Engineer: A methionine sits beside an arginine on a helix of our target, an XRE family transcriptional regulator.

The target sequence is: MSKEQFSFNKGWSQVKNGDISECRAKLMAALGINTRMAFLNRLKGEVEPKVSEAKAIEAVFAEYGIKQVWGGV

Our starting minibinder is: QSLEEKYVKHVMEAFKEDFEGFKKLAKKLKKAAKKYAELAVKNPGEAGQEKVLKLLLKDLGFDFDELADDDKAEFRKHMKKAVKKVLKEN

Structure prediction before any mutation:
């Protein structure tokens, strides 16, 4: 199935409902993707992120006070 | 063209923007749409649409119930549009 270690669903599940749209937009920009399915595919860990991408994802979640980013739920 | 074939066509059209650049996922969606087409045409109402949508996404590796509300809403809209076109062309 998907690789749990590459999933940022743990961080995503902590995002407050009112922040979801903004957070998704920032994550998509950080990953250079522009479709809903591309985002969802990354979220579930289907694609191993580059180190630069992983750092960018962590930085986005840090803006929301979320430190535990990686892992499936 | 059968109702099932029309269903597959309209599902692929409704979801088109969601698969830009993702041929593998688009192929999986088409396969899943073919798999569940009979169920979909026999159950065209909102409850049937929801059931089929969950099955389609599960075949693609997604859990519909875990999606953000706006993602759920967009996918529901796609299913409604696809089924409406099948019924309109029937």
């Amino acid at each position: 199935m998907s690789k749990e270690q590459f999933s940022f669903n743990k961080g995503w599940s902590q995002v407050k409902n009112g922040d979801i749209s903004e957070c998704r937009a920032k994550l998509m920009a950080a990953l250079g993707i522009n479709t809903r399915m591309a985002f969802l595919n990354r979220l579930k860990g289907e694609v191993e992120p580059k180190v630069s991408e992983a750092k960018a994802i962590e930085a986005v979640f840090a803006e929301y006070g979320i430190k535990q980013v990686w892992g499936g739920v | 063209q059968s109702l099932e074939e029309k269903y597959v066509k309209h599902v692929m059209e409704a979801f088109k923007e969601d698969f830009e650049g993702f041929k593998k996922l688009a192929k999986k969606l088409k396969k899943a749409a073919k798999k569940y087409a009979e169920l979909a045409v026999k159950n065209p109402g909102e409850a049937g649409q929801e059931k089929v949508l969950k099955l389609l996404l599960k075949d693609l590796g997604f859990d519909f119930d875990e999606l953000a509300d706006d993602d759920k809403a967009e996918f529901r809209k796609h299913m409604k549009k696809a089924v409406k076109k099948v019924l309109k062309e029937n």

Analyst: Every structure and outcome we discuss is a model's prediction, with no experiment behind it.

Engineer: Binder Glu17 grazes target Thr35, and binder Leu67 rests on target Leu40. How do E17K and L67F together alter the interaction?

Analyst: The predicted interaction is diminished, with no reliable pose. Phenylalanine may crowd Leu40, but the charge reversal could also be responsible.

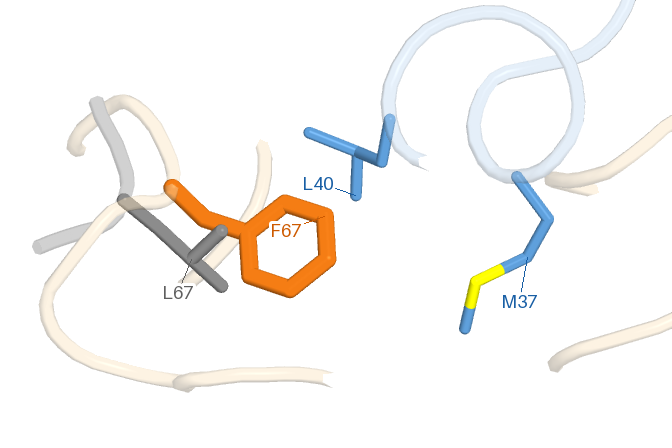
L67F is overlaid on the earlier pose near Met37 and Leu40, with the old side chain gray, the new orange and target residues blue. Each close-up shows one of several predicted models, with close polar atoms joined by dashes; the text counts only contacts that most of the models share.

Engineer: Binder Asp71 forms salt bridges with target Arg24 and Arg36, and binder Glu74 lies against Arg36. Does D71M with E74R make the association less stable?

Analyst: Yes, predicted stability falls, and the placement becomes uncertain. Removing two acids and adding a positive charge probably suits those arginines poorly.

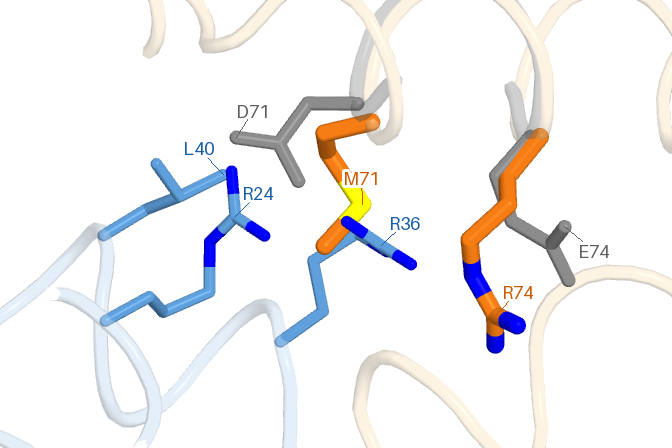
D71M and E74R are overlaid on the earlier pose near Arg24, Arg36 and Leu40.

Engineer: Binder Asp18 brushes target residues Thr35 through Ala38, Asp70 pairs with Arg24, and Phe75 covers Arg36, Met37 and Leu40. Do D18E, D70Q and F75V improve binding, or are they a liability?

Analyst: They're a predicted liability, leaving no dependable pose. Losing a charge pair or an aromatic surface could each explain it.

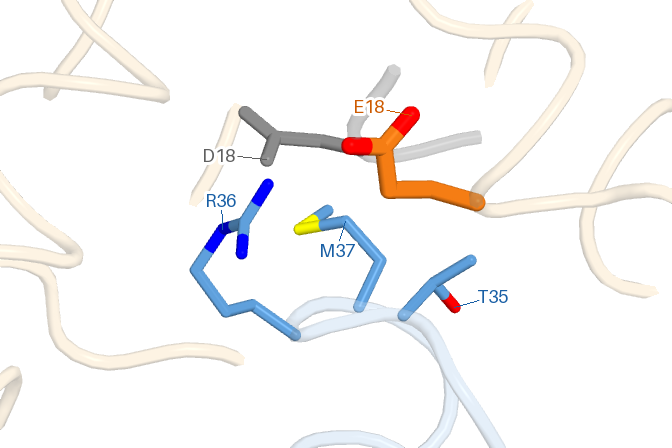
D18E is shown with Thr35, Arg36 and Met37.

Engineer: Binder Phe22 touches target Ala38, and Glu74 touches Arg36. If built, would F22E with E74D beat the running best?

Analyst: Most likely yes, by a large predicted margin, making it the running best. Glu22 still touches Ala38, while Asp74 adds a salt bridge to Arg36. The shorter acid may position its charge better, though both substitutions could contribute.

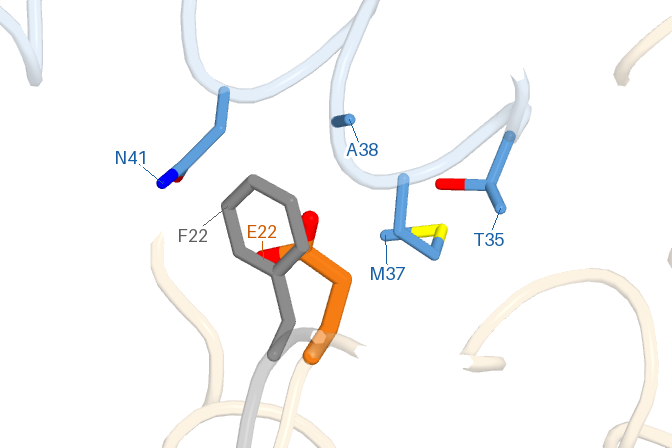
F22E is shown with Thr35, Met37, Ala38 and Asn41.

Engineer: Binder Phe62 nestles against target Met37, Leu40, Asn41 and Lys44, while Ala68 skims Trp12, Ile20 and Arg24. Can I order F62W with A68D without worrying about losing binding?

Analyst: No, predicted binding drops sharply, and no convincing pose emerges. Tryptophan may be too bulky, or aspartate unwelcome beside the hydrophobic Trp12 and Ile20.

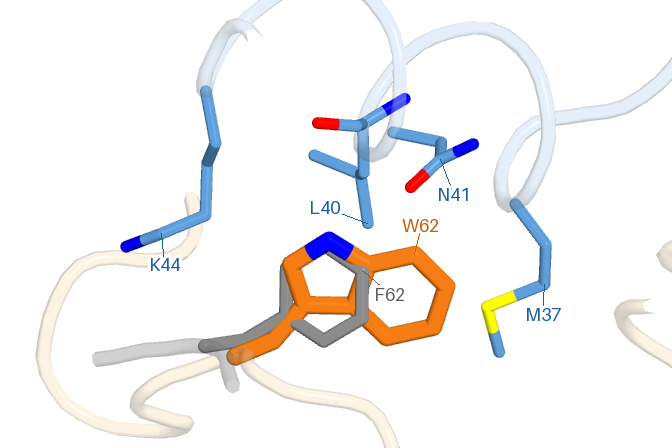
F62W is shown with Met37, Leu40, Asn41 and Lys44.

Engineer: Binder Leu25, in the second helix, leans on target Asn41. How does L25S alter the interaction?

Analyst: The predicted interaction is enhanced, so this becomes the running best. Ser25 and Glu22 both gain hydrogen bonds to Asn41, although binder Phe75 loses contact with Met37. The asparagine's amide seems to prefer polar partners.

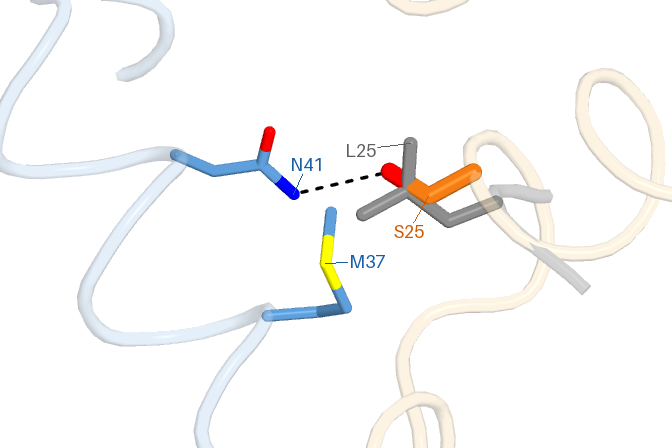
L25S is shown with Met37 and Asn41.

Engineer: Binder Glu4 has no lasting target contact, Glu20 grazes Thr35, and Phe62 retains its four neighbors. Do E4K, E20K and F62V make the association less stable?

Analyst: Yes, it is predicted to be less stable. The lysines change no contacts, but Val62 hardly reaches Met37, Leu40 and Lys44. Lost packing is plausible, as is an unfavorable shift toward positive charge.

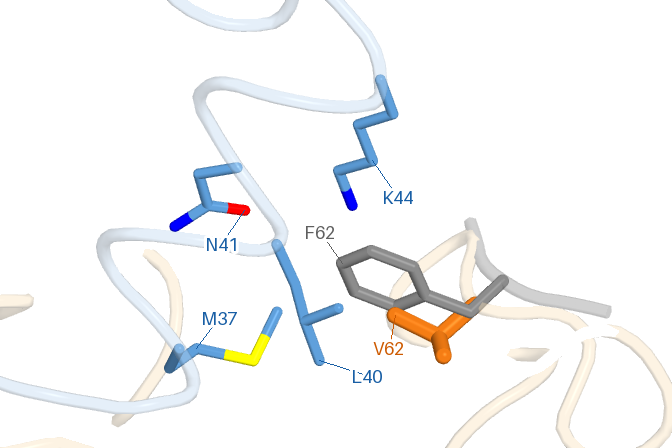
F62V is shown with Met37, Leu40, Asn41 and Lys44.

Engineer: Binder Gln1 and Leu57 make no consistent target contact, while Asp71 bridges both arginines. Do Q1M, L57M and D71E help binding, or are they a liability?

Analyst: They improve predicted binding and join the running best. Neither methionine engages the target. Glu71 keeps the Arg24 bridge but only packs against Arg36. Binder Asp18 also loses a bridge to Arg36, and Asp74 its packing there. These contacts don't explain the gain.

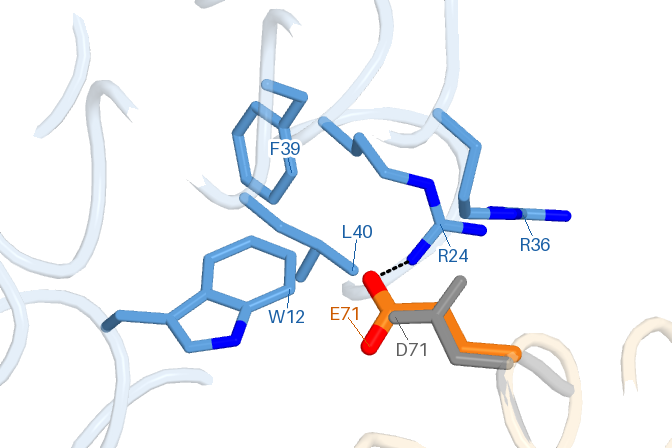
D71E is shown with Trp12, Arg24, Arg36, Phe39 and Leu40.

Engineer: Binder Asp18 touches target Arg36 and shares a backbone hydrogen bond with Met37. Glu22 contacts Met37, Ala38 and Asn41, while Lys24 has no steady partner. Would a mutant with D18E, E22A and K24F beat the running best?

Analyst: Probably not; it is predicted to fall far short, without a trustworthy pose. Alanine cannot make Glu22's hydrogen bond to Asn41, which may be part of the cost.

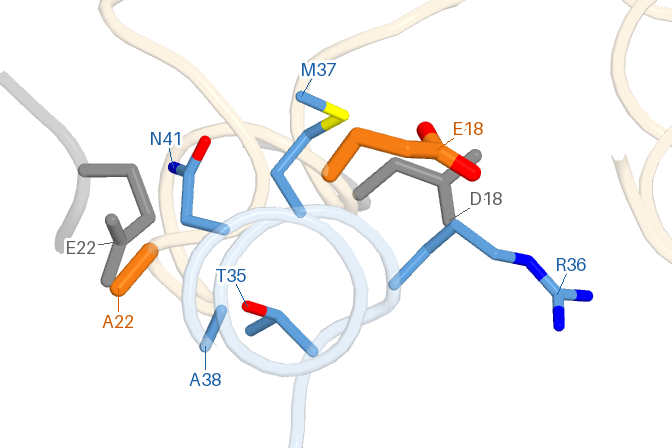
E22A and D18E are overlaid on the earlier pose near Thr35, Arg36, Met37, Ala38 and Asn41.

Engineer: Binder Phe19, in the first helix, lies against target Met37. Can I order F19V without risking binding?

Analyst: No, binding is expected to drop. Valine scarcely reaches Met37, and new contact from binder Ser25 apparently doesn't compensate. The flexible methionine likely benefits from a broad aromatic face.

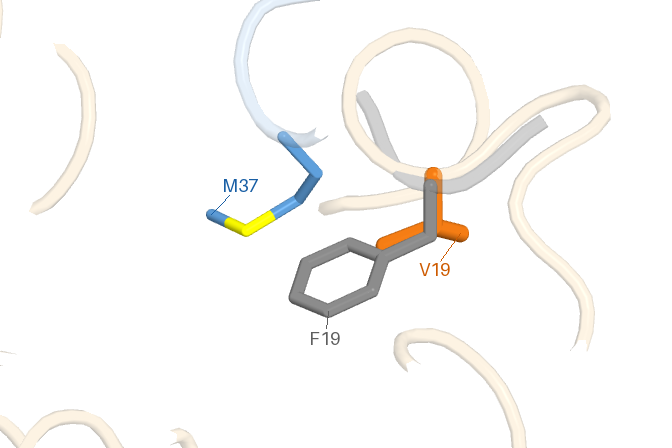
F19V is shown with Met37.

Engineer: Binder Glu71 pairs with target Arg24 and rests against Arg36. How does E71R alter the interaction?

Analyst: The predicted interaction is greatly diminished, with no settled pose. A positive charge beside two target arginines probably turns attraction into repulsion.

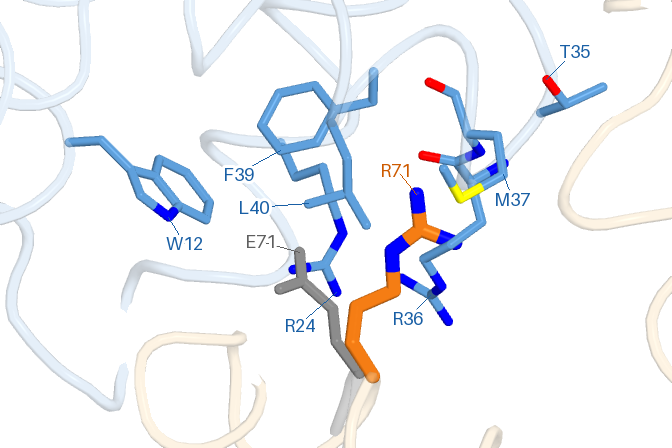
E71R is overlaid on the earlier pose among residues including Arg24, Arg36 and Leu40.

Engineer: In the binder's fourth helix, Asp70 bridges to target Arg24 and Asp74 to Arg36. Does D70N with D74T make the association less stable?

Analyst: Yes, much less stable in the prediction, and the pose is uncertain. Both replacements are polar but neutral, suggesting that charge matters at one or both positions.

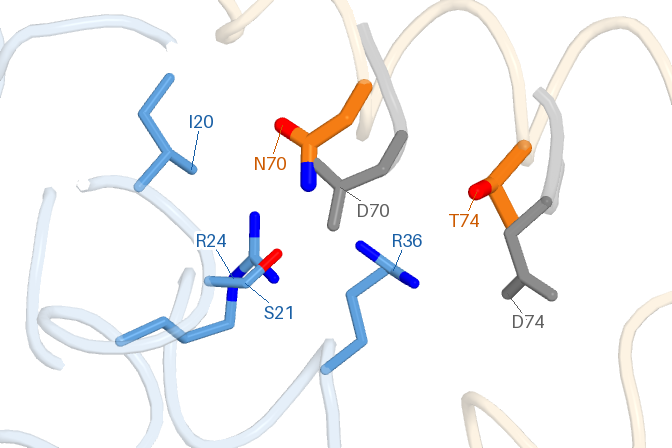
D70N and D74T are shown with Ile20, Ser21, Arg24 and Arg36.

Engineer: In a binder loop, Glu20 brushes target Thr35, while Glu22 touches Met37 and Ala38 and hydrogen-bonds to Asn41. Is E20G with E22Y an improvement or a liability?

Analyst: It's a large predicted liability. Gly20 still brushes Thr35, but Tyr22 merely packs against Asn41. Binder Asp18 regains its Arg36 bridge and Asp74 its packing, seemingly too little to offset the lost hydrogen bond or a potentially looser loop.

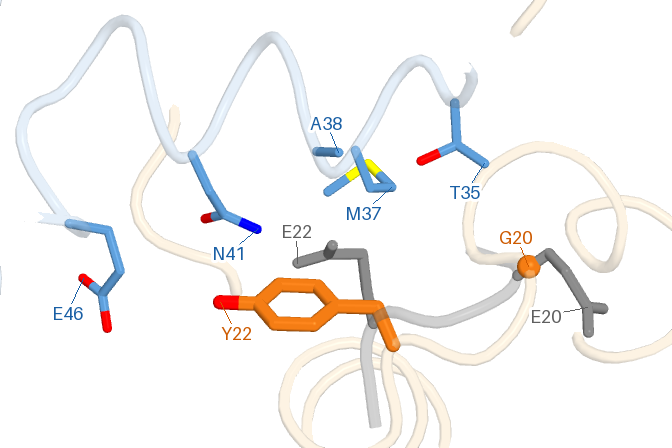
E22Y and E20G are shown with Thr35, Met37, Ala38, Asn41 and Glu46.

Engineer: Binder Glu22 and Ser25 hydrogen-bond to target Asn41, and Phe62 covers Met37, Leu40 and Lys44. If built, would E22A, S25Q and F62Q together beat the running best?

Analyst: Probably not; the prediction puts it far behind, with no credible pose. Polar pairing and hydrophobic packing are probably both disrupted, so no single substitution takes the blame.

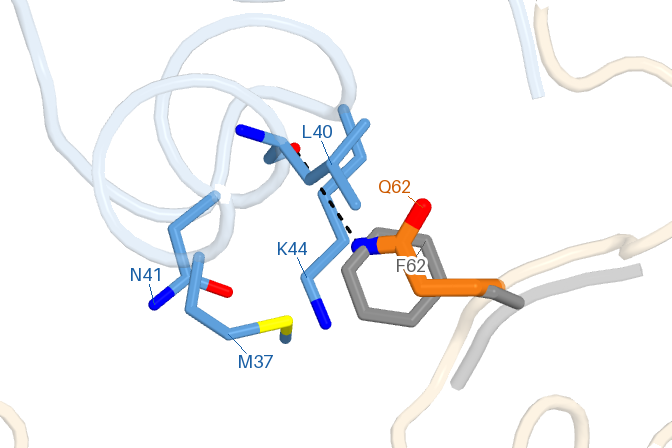
F62Q is shown with Met37, Leu40, Asn41 and Lys44.

Engineer: Binder Asp18 contacts target Arg36 and the Met37 backbone, while Asp74 bridges to Arg36. Can I order D18E with D74E without losing binding?

Analyst: No, predicted binding drops. Glu18 keeps its contacts and adds an Arg36 bridge, and binder Lys24 gains one with target Glu46. Yet Glu74 only packs against Arg36, hinting that side-chain length matters at position 74.

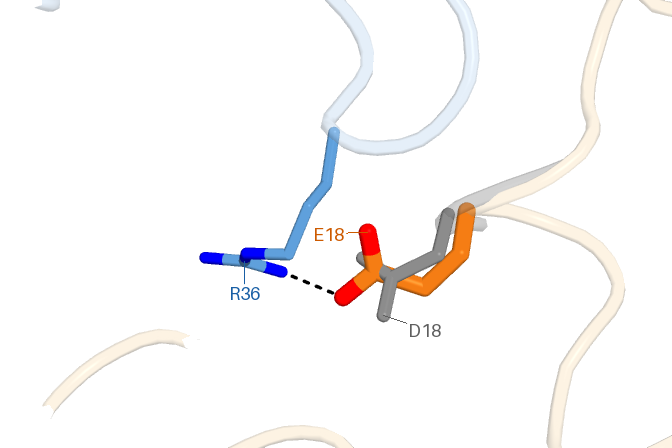
D18E is shown with Arg36.

Engineer: Binder Glu71 still pairs with target Arg24 and touches Arg36. How does E71L alter the interaction?

Analyst: The predicted interaction is greatly diminished. Leucine packs against Arg24, Arg36 and Leu40 but makes no salt bridge, and binder Phe75 loses contact with Arg36. Hydrophobic contact seems a poor replacement for charge here.

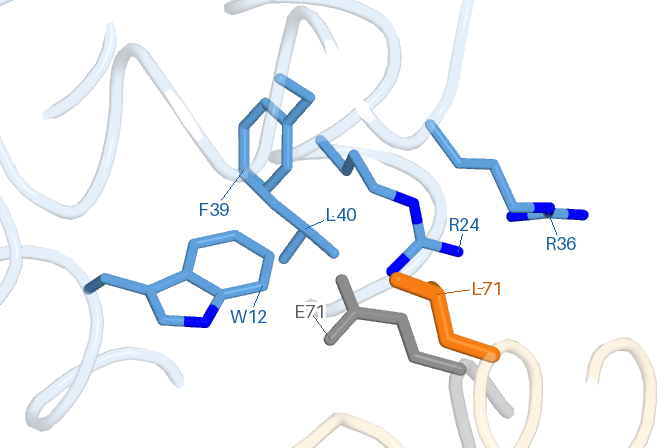
E71L is shown with Trp12, Arg24, Arg36, Phe39 and Leu40.

Engineer: Which design is best overall?

Analyst: The mutant carrying Q1M, F22E, L25S, L57M, D71E and E74D. It is predicted to bind far better than the start, with a confidently modelled interface.

Its sequence is: MSLEEKYVKHVMEAFKEDFEGEKKSAKKLKKAAKKYAELAVKNPGEAGQEKVLKLLMKDLGFDFDELADDEKADFRKHMKKAVKKVLKEN

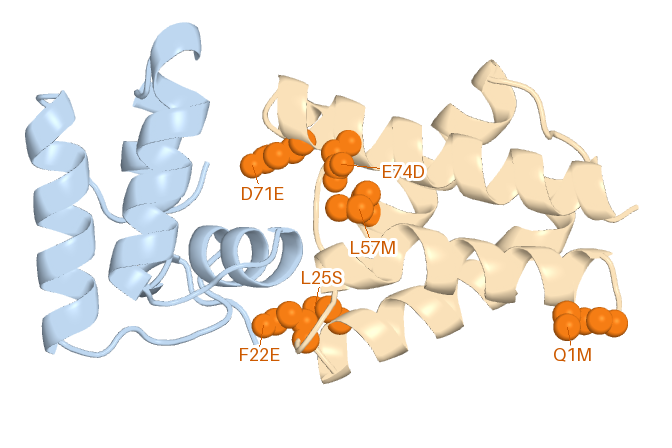
The final complex shows the target in pale blue and the binder in pale orange, with substituted side chains as orange spheres.

Engineer: What does this target want from a binder?

Analyst: The predictions favor acids facing its arginines: binder Asp70 and Glu71 for Arg24, and the short Asp74 for Arg36. They favor hydrophobic cover over target Met37 and Leu40, shared among binder Phe19, Phe62, Leu67 and Phe75, and polar partners for Asn41, supplied by Glu22 and Ser25. Backbone hydrogen bonds from binder Asp18 to Met37 and Leu60 to Lys44 complete the interface.

They disfavor arginine or leucine at binder position 71 and valine at 19. Less certainly, because those substitutions come in groups, they argue against neutralizing the other interface acids, lengthening Asp74, or resizing Phe62, Leu67 or Phe75.